# Redesigning a minibinder for a type II methyltransferase

The target is a type II methyltransferase from Candidatus Woesearchaeota archaeon.

Target sequence: MTIKQSWFVMPYKLKKIRFNGESGFRYPEEFAEKFIKEFTQKGDKILDPFAGFGTTLLAAQKLGRIGVGIEYDQSRCEYIQERIKSPSQIIHGDSLKIADYNLPRFDFSLTSPPYMQSSDKENPLSNYTKPGVYAQYLKDLRKIYSQIKKIMKKNATIVIEVSNTFRAGHPMTPLAFDVARKISKILYFERELIYCVKDGKLKPGIANHSYCLIFKNK

Starting binder: MSLEEEYEKEARRILRMMRHEQMMFSVVPEDIKKQAKKVLKDAYKYVYNRFSKEPDFDEKLFEKAFKKARKEFNSFVRERVRDAEEAEKQ

A model of the two together, with the target as the first chain:
Amino acid sequence: MTIKQSWFVMPYKLKKIRFNGESGFRYPEEFAEKFIKEFTQKGDKILDPFAGFGTTLLAAQKLGRIGVGIEYDQSRCEYIQERIKSPSQIIHGDSLKIADYNLPRFDFSLTSPPYMQSSDKENPLSNYTKPGVYAQYLKDLRKIYSQIKKIMKKNATIVIEVSNTFRAGHPMTPLAFDVARKISKILYFERELIYCVKDGKLKPGIANHSYCLIFKNK
Amino acid sequence: MSLEEEYEKEARRILRMMRHEQMMFSVVPEDIKKQAKKVLKDAYKYVYNRFSKEPDFDEKLFEKAFKKARKEFNSFVRERVRDAEEAEKQ
Repeated sequence: MTIKQSWFVMPYKLKKIRFNGESGFRYPEEFAEKFIKEFTQKGDKILDPFAGFGTTLLAAQKLGRIGVGIEYDQSRCEYIQERIKSPSQIIHGDSLKIADYNLPRFDFSLTSPPYMQSSDKENPLSNYTKPGVYAQYLKDLRKIYSQIKKIMKKNATIVIEVSNTFRAGHPMTPLAFDVARKISKILYFERELIYCVKDGKLKPGIANHSYCLIFKNK
Repeated sequence: MSLEEEYEKEARRILRMMRHEQMMFSVVPEDIKKQAKKVLKDAYKYVYNRFSKEPDFDEKLFEKAFKKARKEFNSFVRERVRDAEEAEKQ
């Protein structure tokens, strides 16, 4: 590991994508490339359990790695499928059912899970199909990572990029800290690395940084 | 499950997903209202495009189902605006 600082500065520049309703809630392609280069070699297998629009899979493919992603939304899966090639793979599925997909063992995992505010009444990890509460979100995330642990190689690195969340009229949700604490119960929490947005301004409701929670599968 | 129920279920899911993703950082009442209009337009187009490709697509049933699904979304927006207005007074 060549990390010499517990933080790094990078512009938040997203490649434009042609998809109706794209929110901009994804890390930059440069971010994915940084971590893939740091923690993997060409030919390595990379898991993204929350593929979204495929930023991690496309970065892996560009860099000669093999990306496997899981995405619940059919239209997003179709978008990704058109842009990846074998042996990279997108699974139209539920991350809570990772054990059912007979996946290979992975060298690395990199993702940003869908966020939840403590006052939200729906759990994104149920893929918005039913109501949910914040405590259940944390339990579901742990359940997902308990399954991921079993399909990661020994000493593989697992990175979760997440920030704390804000809602008008509510205390800040310490999402990054709660995720770190919850996942630490099943994976070795090696360190945090703070992504600081270059020239990012603190605005109401918007963090100008996020936490890259770095775990090992010991 | 009927075709109308299938349309409504997916419309609700997409409205929940897009409001969650697109409105997470909308904290000022005017911003919330503006983003809510965009979410509604994006979600309608998204779900319509998803189902209009199917050979059994029934546009009349789709319009009916989407109208039902947006009732929950409208309630969500009213609650978010109310909370944000209260926060501005503090």

All structures and binding effects described here are computed predictions, not measurements.

## Round 1: Arg13Asp and Phe25Tyr

The Arg13Asp/Phe25Tyr variant is predicted to bind worse than the starting design, which remains the parent. Binder Arg13, in helix 1, forms a salt bridge with target Asp73 and rests against target Tyr72 and Tyr128. Aspartate loses all of this and would repel Asp73. That loss probably outweighs the packing that binder loop residue Tyr25 adds against target Thr165 and Ile206.

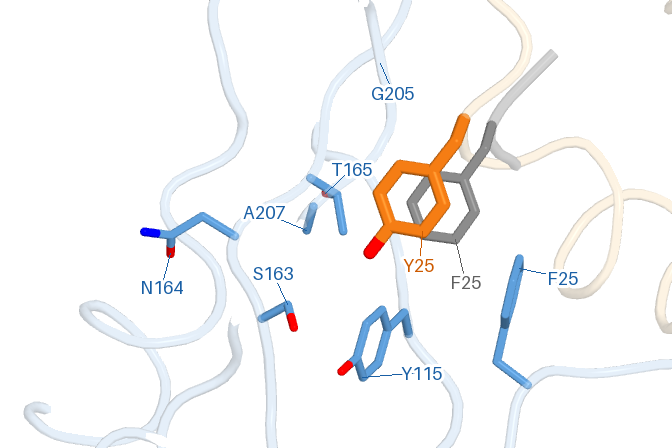
Phe25Tyr near target Phe25, Thr165 and Gly205, with the old side chain gray, the new one orange and target residues blue. These views use one predicted model apiece and draw its polar contacts as dashes; only those that persist from model to model count as bonds in the text.

## Round 2: Glu21His and Arg80Glu

The binder with Glu21His and Arg80Glu underperforms the parent in the prediction. In binder helix 1, His21 replaces a salt bridge to target Arg76 with hydrogen bonds to target Arg76 and Tyr128. In helix 3, Glu80 turns a like-charge encounter with target Arg167 into a salt bridge. The pairing with Arg76 may be worth more, though neither mutation is tested alone.

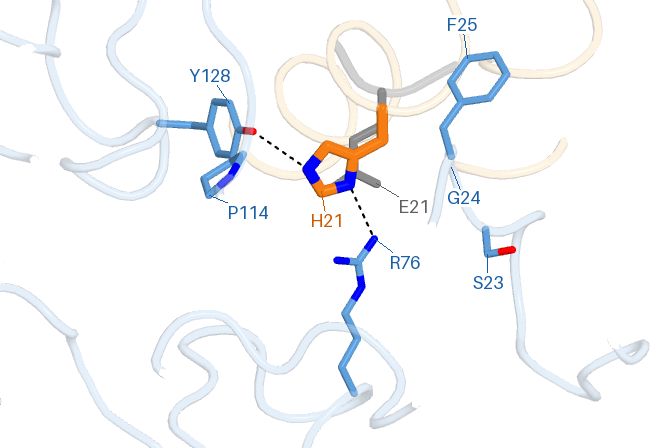
Glu21His beside target Ser23, Arg76 and Tyr128.

## Round 3: Met18His and Asp42Asn

Together, Met18His and Asp42Asn favor predicted binding, and both enter the parent. Binder Met18 lies against target Gly21, whereas His18 contacts and hydrogen-bonds to target Ser23, as binder Glu21 now does too. In helix 2, binder Asn42 stays against target Gly21 but loses a backbone hydrogen bond to target Asn20. Polar partners may suit this small, polar target loop.

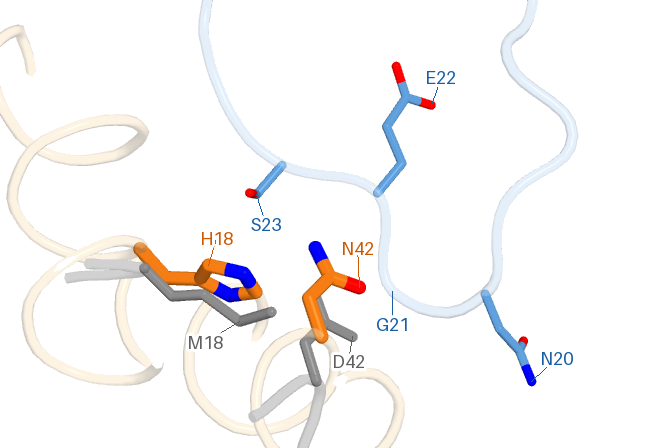
Asp42Asn and Met18His along the target loop from Asn20 to Ser23.

## Round 4: Arg16Lys, Glu21Met, Gln22Leu and Val27Leu

With Arg16Lys, Glu21Met, Gln22Leu and Val27Leu, the computed outlook is likely neutral, so the parent stays. Binder Lys16 preserves the salt bridge to target Glu122 but drops a hydrogen bond to the target Tyr128 backbone. Binder Met21 gives up the bridge to target Arg76, and both leucines only graze the target. New hydrogen bonds from binder Arg13 and His18 may compensate.

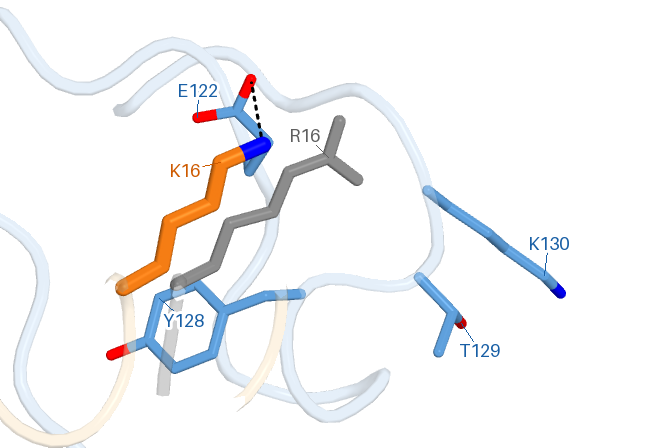
Arg16Lys near target Glu122, Tyr128 and Lys130.

## Round 5: Tyr46Lys and Arg80Leu

The Tyr46Lys/Arg80Leu variant is expected to bind about as well as the parent and is set aside. Binder Tyr46, in helix 2, packs against target Phe19, Gly21, Asp73 and Ser75 and hydrogen-bonds to target Asp73 and Arg76. Lysine substitutes salt bridges to target Glu22 and Asp73, perhaps an even trade given its closeness to positive Arg76. Binder Leu80 still touches target Arg167, now without charge repulsion.

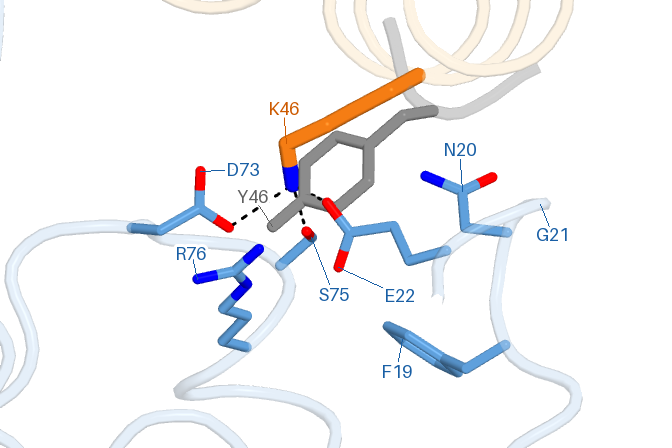
Tyr46Lys among target Phe19, Glu22, Asp73, Ser75 and Arg76.

## Round 6: His18Met, Arg19Lys, His20Asn and Arg80Leu

The binder with His18Met, Arg19Lys, His20Asn and Arg80Leu matches the parent in modelled binding and is not kept. Binder Met18 loses target Ser23, while Lys19 retains the salt bridge to target Glu122 and Leu80 stays against target Arg167. Binder Asn20 exchanges hydrogen bonds to target Asp120 and Glu122 for bonds to target Tyr128 and the Tyr115 backbone. Gains and losses plausibly cancel.

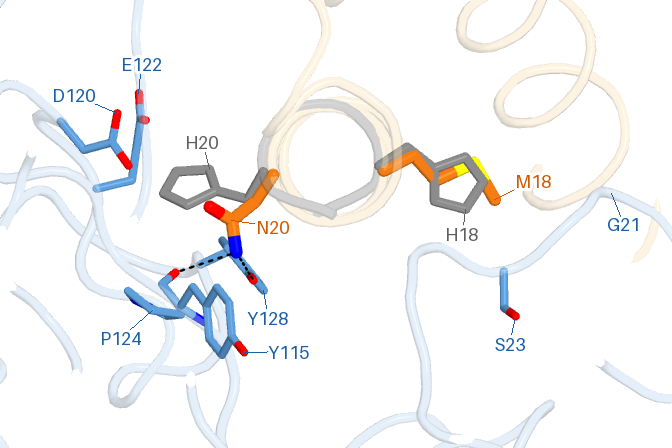
His20Asn and His18Met near target Ser23, Tyr115, Glu122 and Tyr128.

## Round 7: Met17Lys, Phe25Met, Asn49Thr and Glu79Trp

Combining Met17Lys, Phe25Met, Asn49Thr and Glu79Trp strongly disfavors predicted binding. Binder Met17 packs against target Arg76 and Tyr128. Lysine reaches target Asp73 but puts a positive charge beside Arg76, a plausible cost. Binder Met25 keeps the packing against target Phe25 and Ile206, Thr49 loses target Asn20, and Trp79 leans on target Lys121. Any of these could contribute.

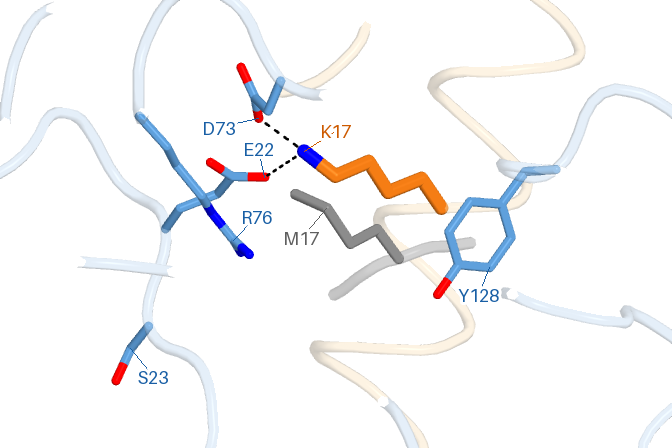
Met17Lys near target Asp73, Arg76 and Tyr128.

## Round 8: Glu10Asp and Glu21Asp

For Glu10Asp with Glu21Asp, the predicted outlook is likely negative. Both mutations shorten a helix 1 side chain without changing its charge. Binder Asp10 withdraws from target Asp73, which should ease repulsion. Binder Asp21 still pairs with target Arg76 but loses target Ser23 and Gly24, suggesting that reach matters as well as charge.

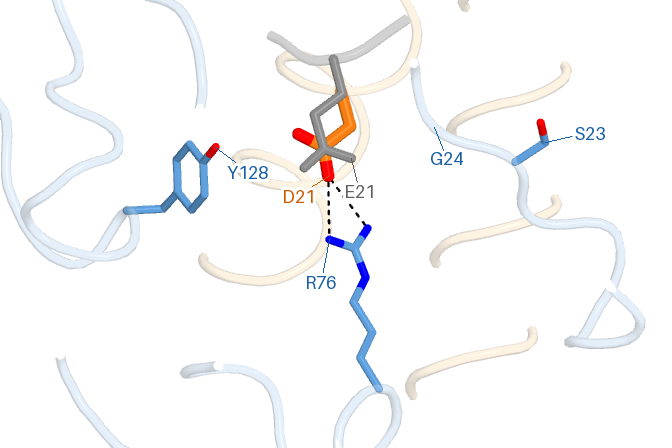
Glu21Asp near target Ser23, Gly24 and Arg76.

## Round 9: Gln22Val and Asp83Arg

The Gln22Val/Asp83Arg variant is computed to bind worse than the parent. Binder Val22 contacts target Ser23 much as glutamine does. In helix 3, binder Arg83 touches target His170 and hydrogen-bonds to the target Gly169 backbone, but forfeits aspartate's salt bridge with target Arg167. The charge reversal is the likelier cause.

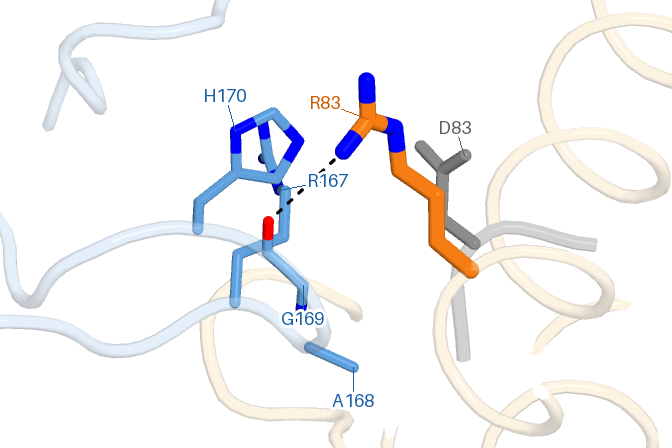
Asp83Arg beside target Arg167, Gly169 and His170.

## Round 10: His18Gln and Gln22Glu

The binder with His18Gln and Gln22Glu is expected to underperform the parent. Binder Gln18 shifts its hydrogen bond from target Ser23 to target Glu22, while the binder's own Glu22 bonds to target Ser23 and the Gly24 backbone. Those contacts look reasonable and do not explain the decline. Losses elsewhere, including binder Tyr46's bond to target Arg76, may matter.

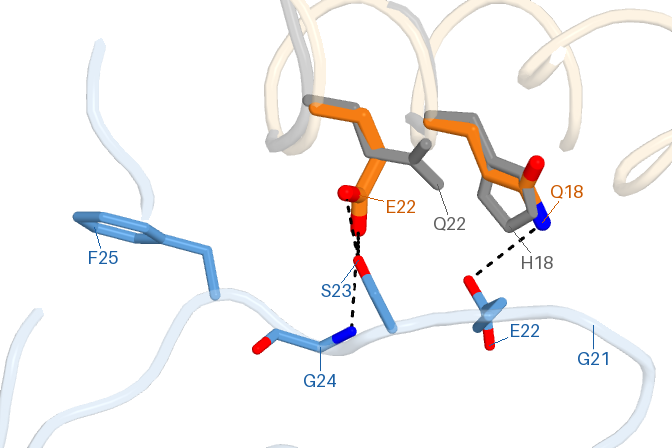
Gln22Glu and His18Gln beside target Glu22, Ser23 and Gly24.

## Round 11: Met17Arg and Tyr46Met

Introducing Met17Arg and Tyr46Met disfavors modelled binding. Binder Arg17 gains salt bridges to target Glu22 and Asp73 but, like lysine, sits close to positive target Arg76. Binder Met46 touches only target Glu22, abandoning tyrosine's broad packing and hydrogen bonds without the salt bridges that Lys46 offers. Either change could be responsible.

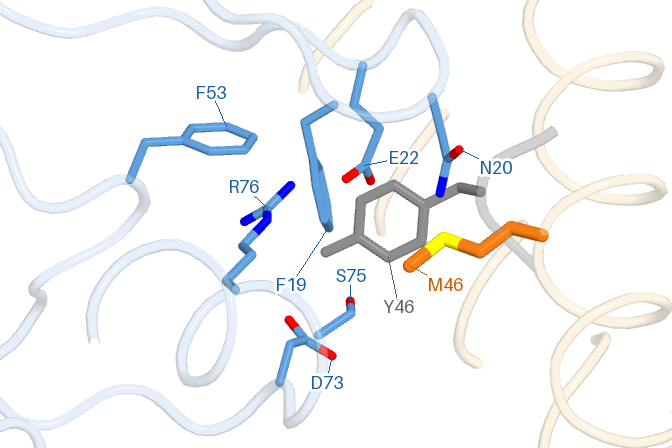
Tyr46Met near target Phe19, Glu22, Asp73 and Arg76.

## Round 12: Glu10Lys and Glu21Met

The computed outlook for Glu10Lys with Glu21Met is likely negative. Binder Lys10 converts repulsion from target Asp73 into a salt bridge. Binder Met21 rests against target Ser23 but loses the hydrogen bond to it and the bridge to target Arg76. That probably costs more than Lys10 gains, although round 4 shows that Met21 can be tolerated alongside other mutations.

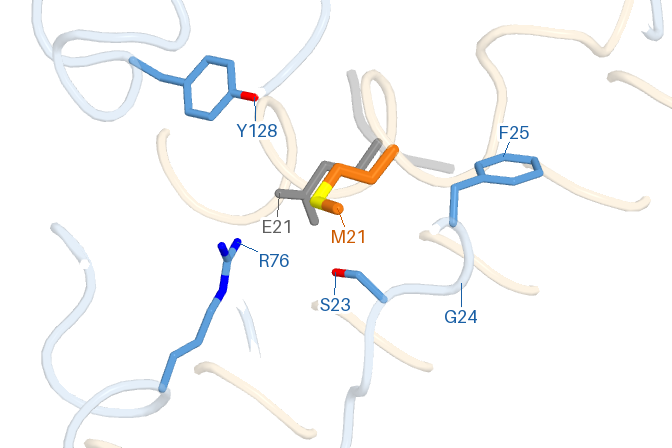
Glu21Met beside target Ser23, Gly24 and Arg76.

## Round 13: Val28Tyr and Arg80Tyr

The Val28Tyr/Arg80Tyr variant is predicted to bind better and becomes the parent. Binder loop residue Tyr28 brushes target Pro204, where valine makes no lasting contact. Binder Tyr80 packs against target Arg167 without repelling it, and binder Arg19 gains a salt bridge to target Asp120. Aromatic rings suit arginine, which may explain why the Leu80 variants show no similar gain, but Tyr28 could share the credit.

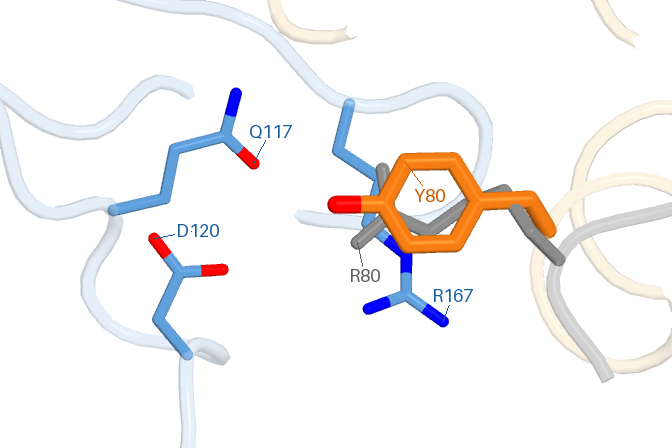
Arg80Tyr near target Gln117, Asp120 and Arg167.

## Round 14: Arg19Lys and Phe76Ile

The binder with Arg19Lys and Phe76Ile is predicted to match the parent, which is retained. Binder Lys19 preserves the salt bridges to target Asp120 and Glu122, so either positive side chain seems adequate. Binder position 76, in helix 3, only skims the target with either residue.

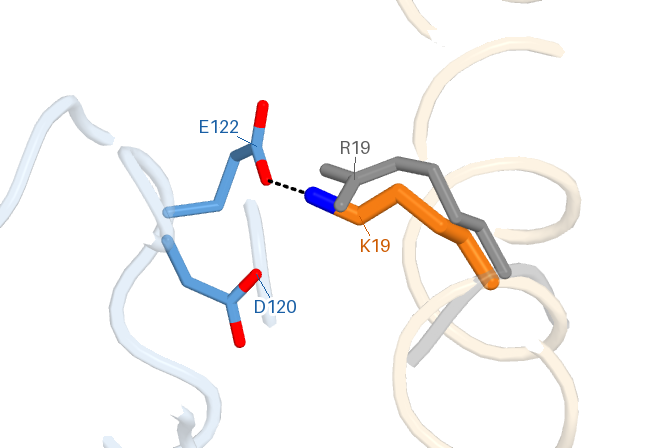
Arg19Lys facing target Asp120 and Glu122.

## Round 15: His18Tyr and His20Lys

Together, His18Tyr and His20Lys disfavor computed binding. Binder Tyr18, like histidine in this parent, makes only glancing contacts. Binder Lys20 forms a salt bridge with target Asp120 and bonds to the target Glu122 backbone, but loses histidine's bonds to the Glu122 side chain and target Tyr115 backbone. Binder Arg19 loses its own bridge to Asp120, suggesting that the neighboring positive charges compete.

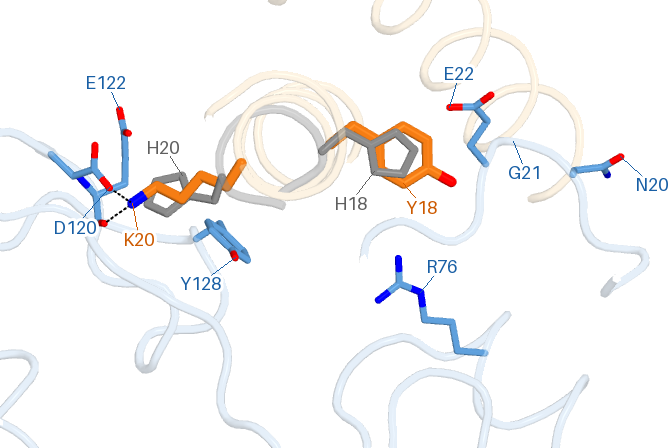
His20Lys and His18Tyr near target Gly21, Asp120, Glu122 and Tyr128.

## Round 16: Arg16Leu and Ala84Phe

For Arg16Leu with Ala84Phe, the modelled outlook is likely negative. Binder Leu16 still lies against target Glu122 and Tyr128 but can form neither a salt bridge nor a side-chain hydrogen bond. Binder Phe84 adds packing against target Ala168. Since the Lys16 variant holds level, position 16 probably prefers a long, positive side chain.

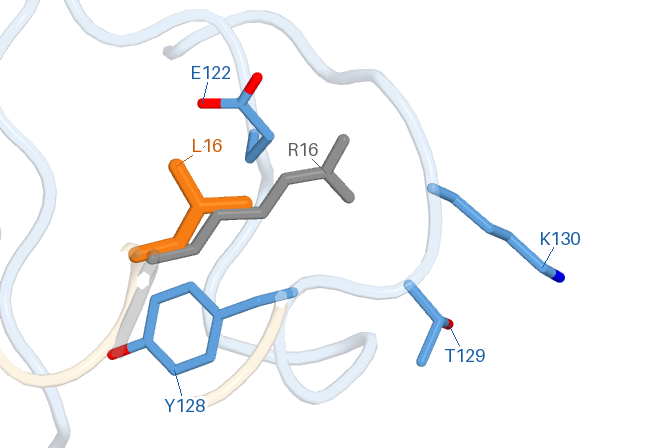
Arg16Leu beside target Glu122, Tyr128 and Lys130.

## Round 17: Met17Tyr and His20Lys

The Met17Tyr/His20Lys variant is expected to bind far worse than the parent. Binder Lys20 again pairs with target Asp120 as binder Arg19 loses it. Binder Tyr17 keeps methionine's packing against target Arg76 and Tyr128 and adds a hydrogen bond to Arg76, so the contacts do not explain the steeper drop. A rigid ring may fit less comfortably than methionine.

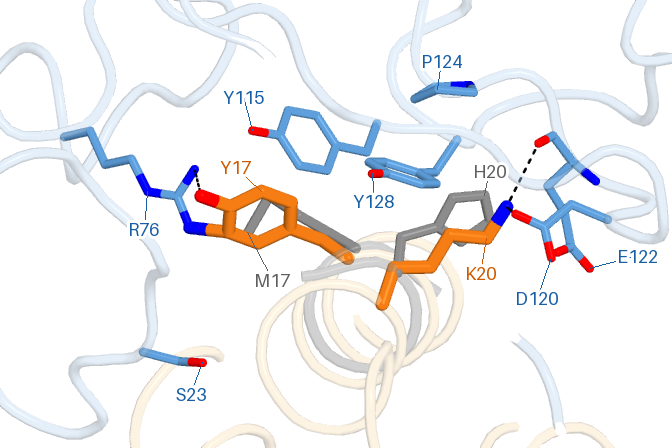
His20Lys and Met17Tyr near target Arg76, Asp120, Glu122 and Tyr128.

## Round 18: Ile14Val, His20Gln, Gln22Glu and Phe76Val

The binder with Ile14Val, His20Gln, Gln22Glu and Phe76Val is predicted to outbind the parent, and all four are kept. Both valines shed marginal contacts. Binder Gln20 packs against target Asp120 and Tyr128 and hydrogen-bonds to the side chain and backbone of target Glu122, while binder Arg19 keeps its salt bridges. Binder Glu22 trades a hydrogen bond to target Ser23 for one to the Gly24 backbone. It also appears in round 10's decline, and no single mutation can be credited.

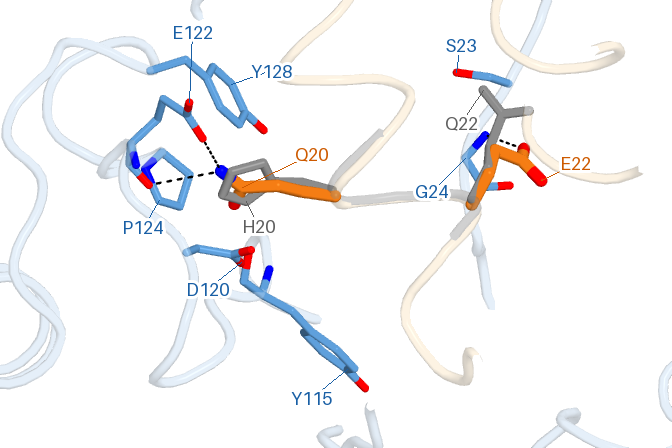
His20Gln and Gln22Glu near target Ser23, Gly24, Asp120, Glu122 and Tyr128.

## The resulting design

The best design carries the mutations from rounds 3, 13 and 18. It is predicted to bind far better than the starting binder, with a confidently modelled interface.

Final binder: MSLEEEYEKEARRVLRMHRQEEMMFSVYPEDIKKQAKKVLKNAYKYVYNRFSKEPDFDEKLFEKAFKKARKEFNSVVREYVRDAEEAEKQ

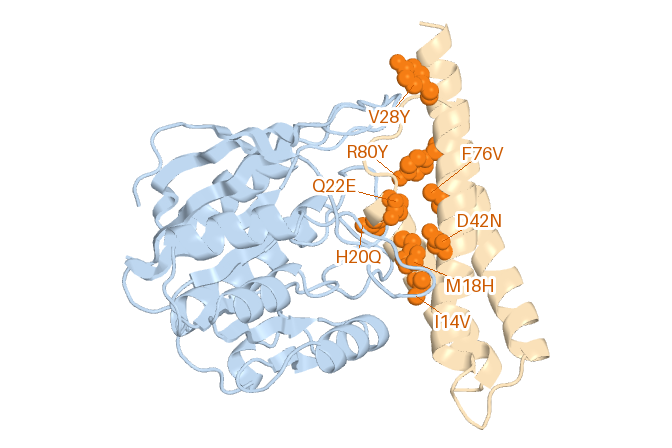
The final complex, with the target pale blue, the binder pale orange and side chains that differ from the start as orange spheres.

## What this target wants from a binder

Because mutations are tested in groups, these preferences are inferences. Binder helix 1 carries much of the interface. The predictions favor arginine at 13 for target Asp73, positive side chains at 16 and 19 near target Glu122 and Asp120, and an uncharged hydrogen-bonding residue such as glutamine at 20. They also favor methionine at 17 against target Arg76 and Tyr128, glutamate at 21 to reach Arg76, and histidine at 18 beside target Ser23.

In the binder loop, Met24, Phe25 and Val27 supply nonpolar packing around target Thr165 and Phe166. Binder position 46 appears to need polar contact with target Asp73, from tyrosine or possibly lysine. Target Arg167 is well matched by binder Tyr80 and Asp83.

The predictions discourage binder variants with aspartate at 13, leucine at 16, a positive or aromatic residue at 17, lysine at 20, a shortened acid at 21, methionine at 46 or arginine at 83. A new salt bridge is no guarantee of better predicted binding, especially when it displaces an existing one or brings a like charge close to target Arg76.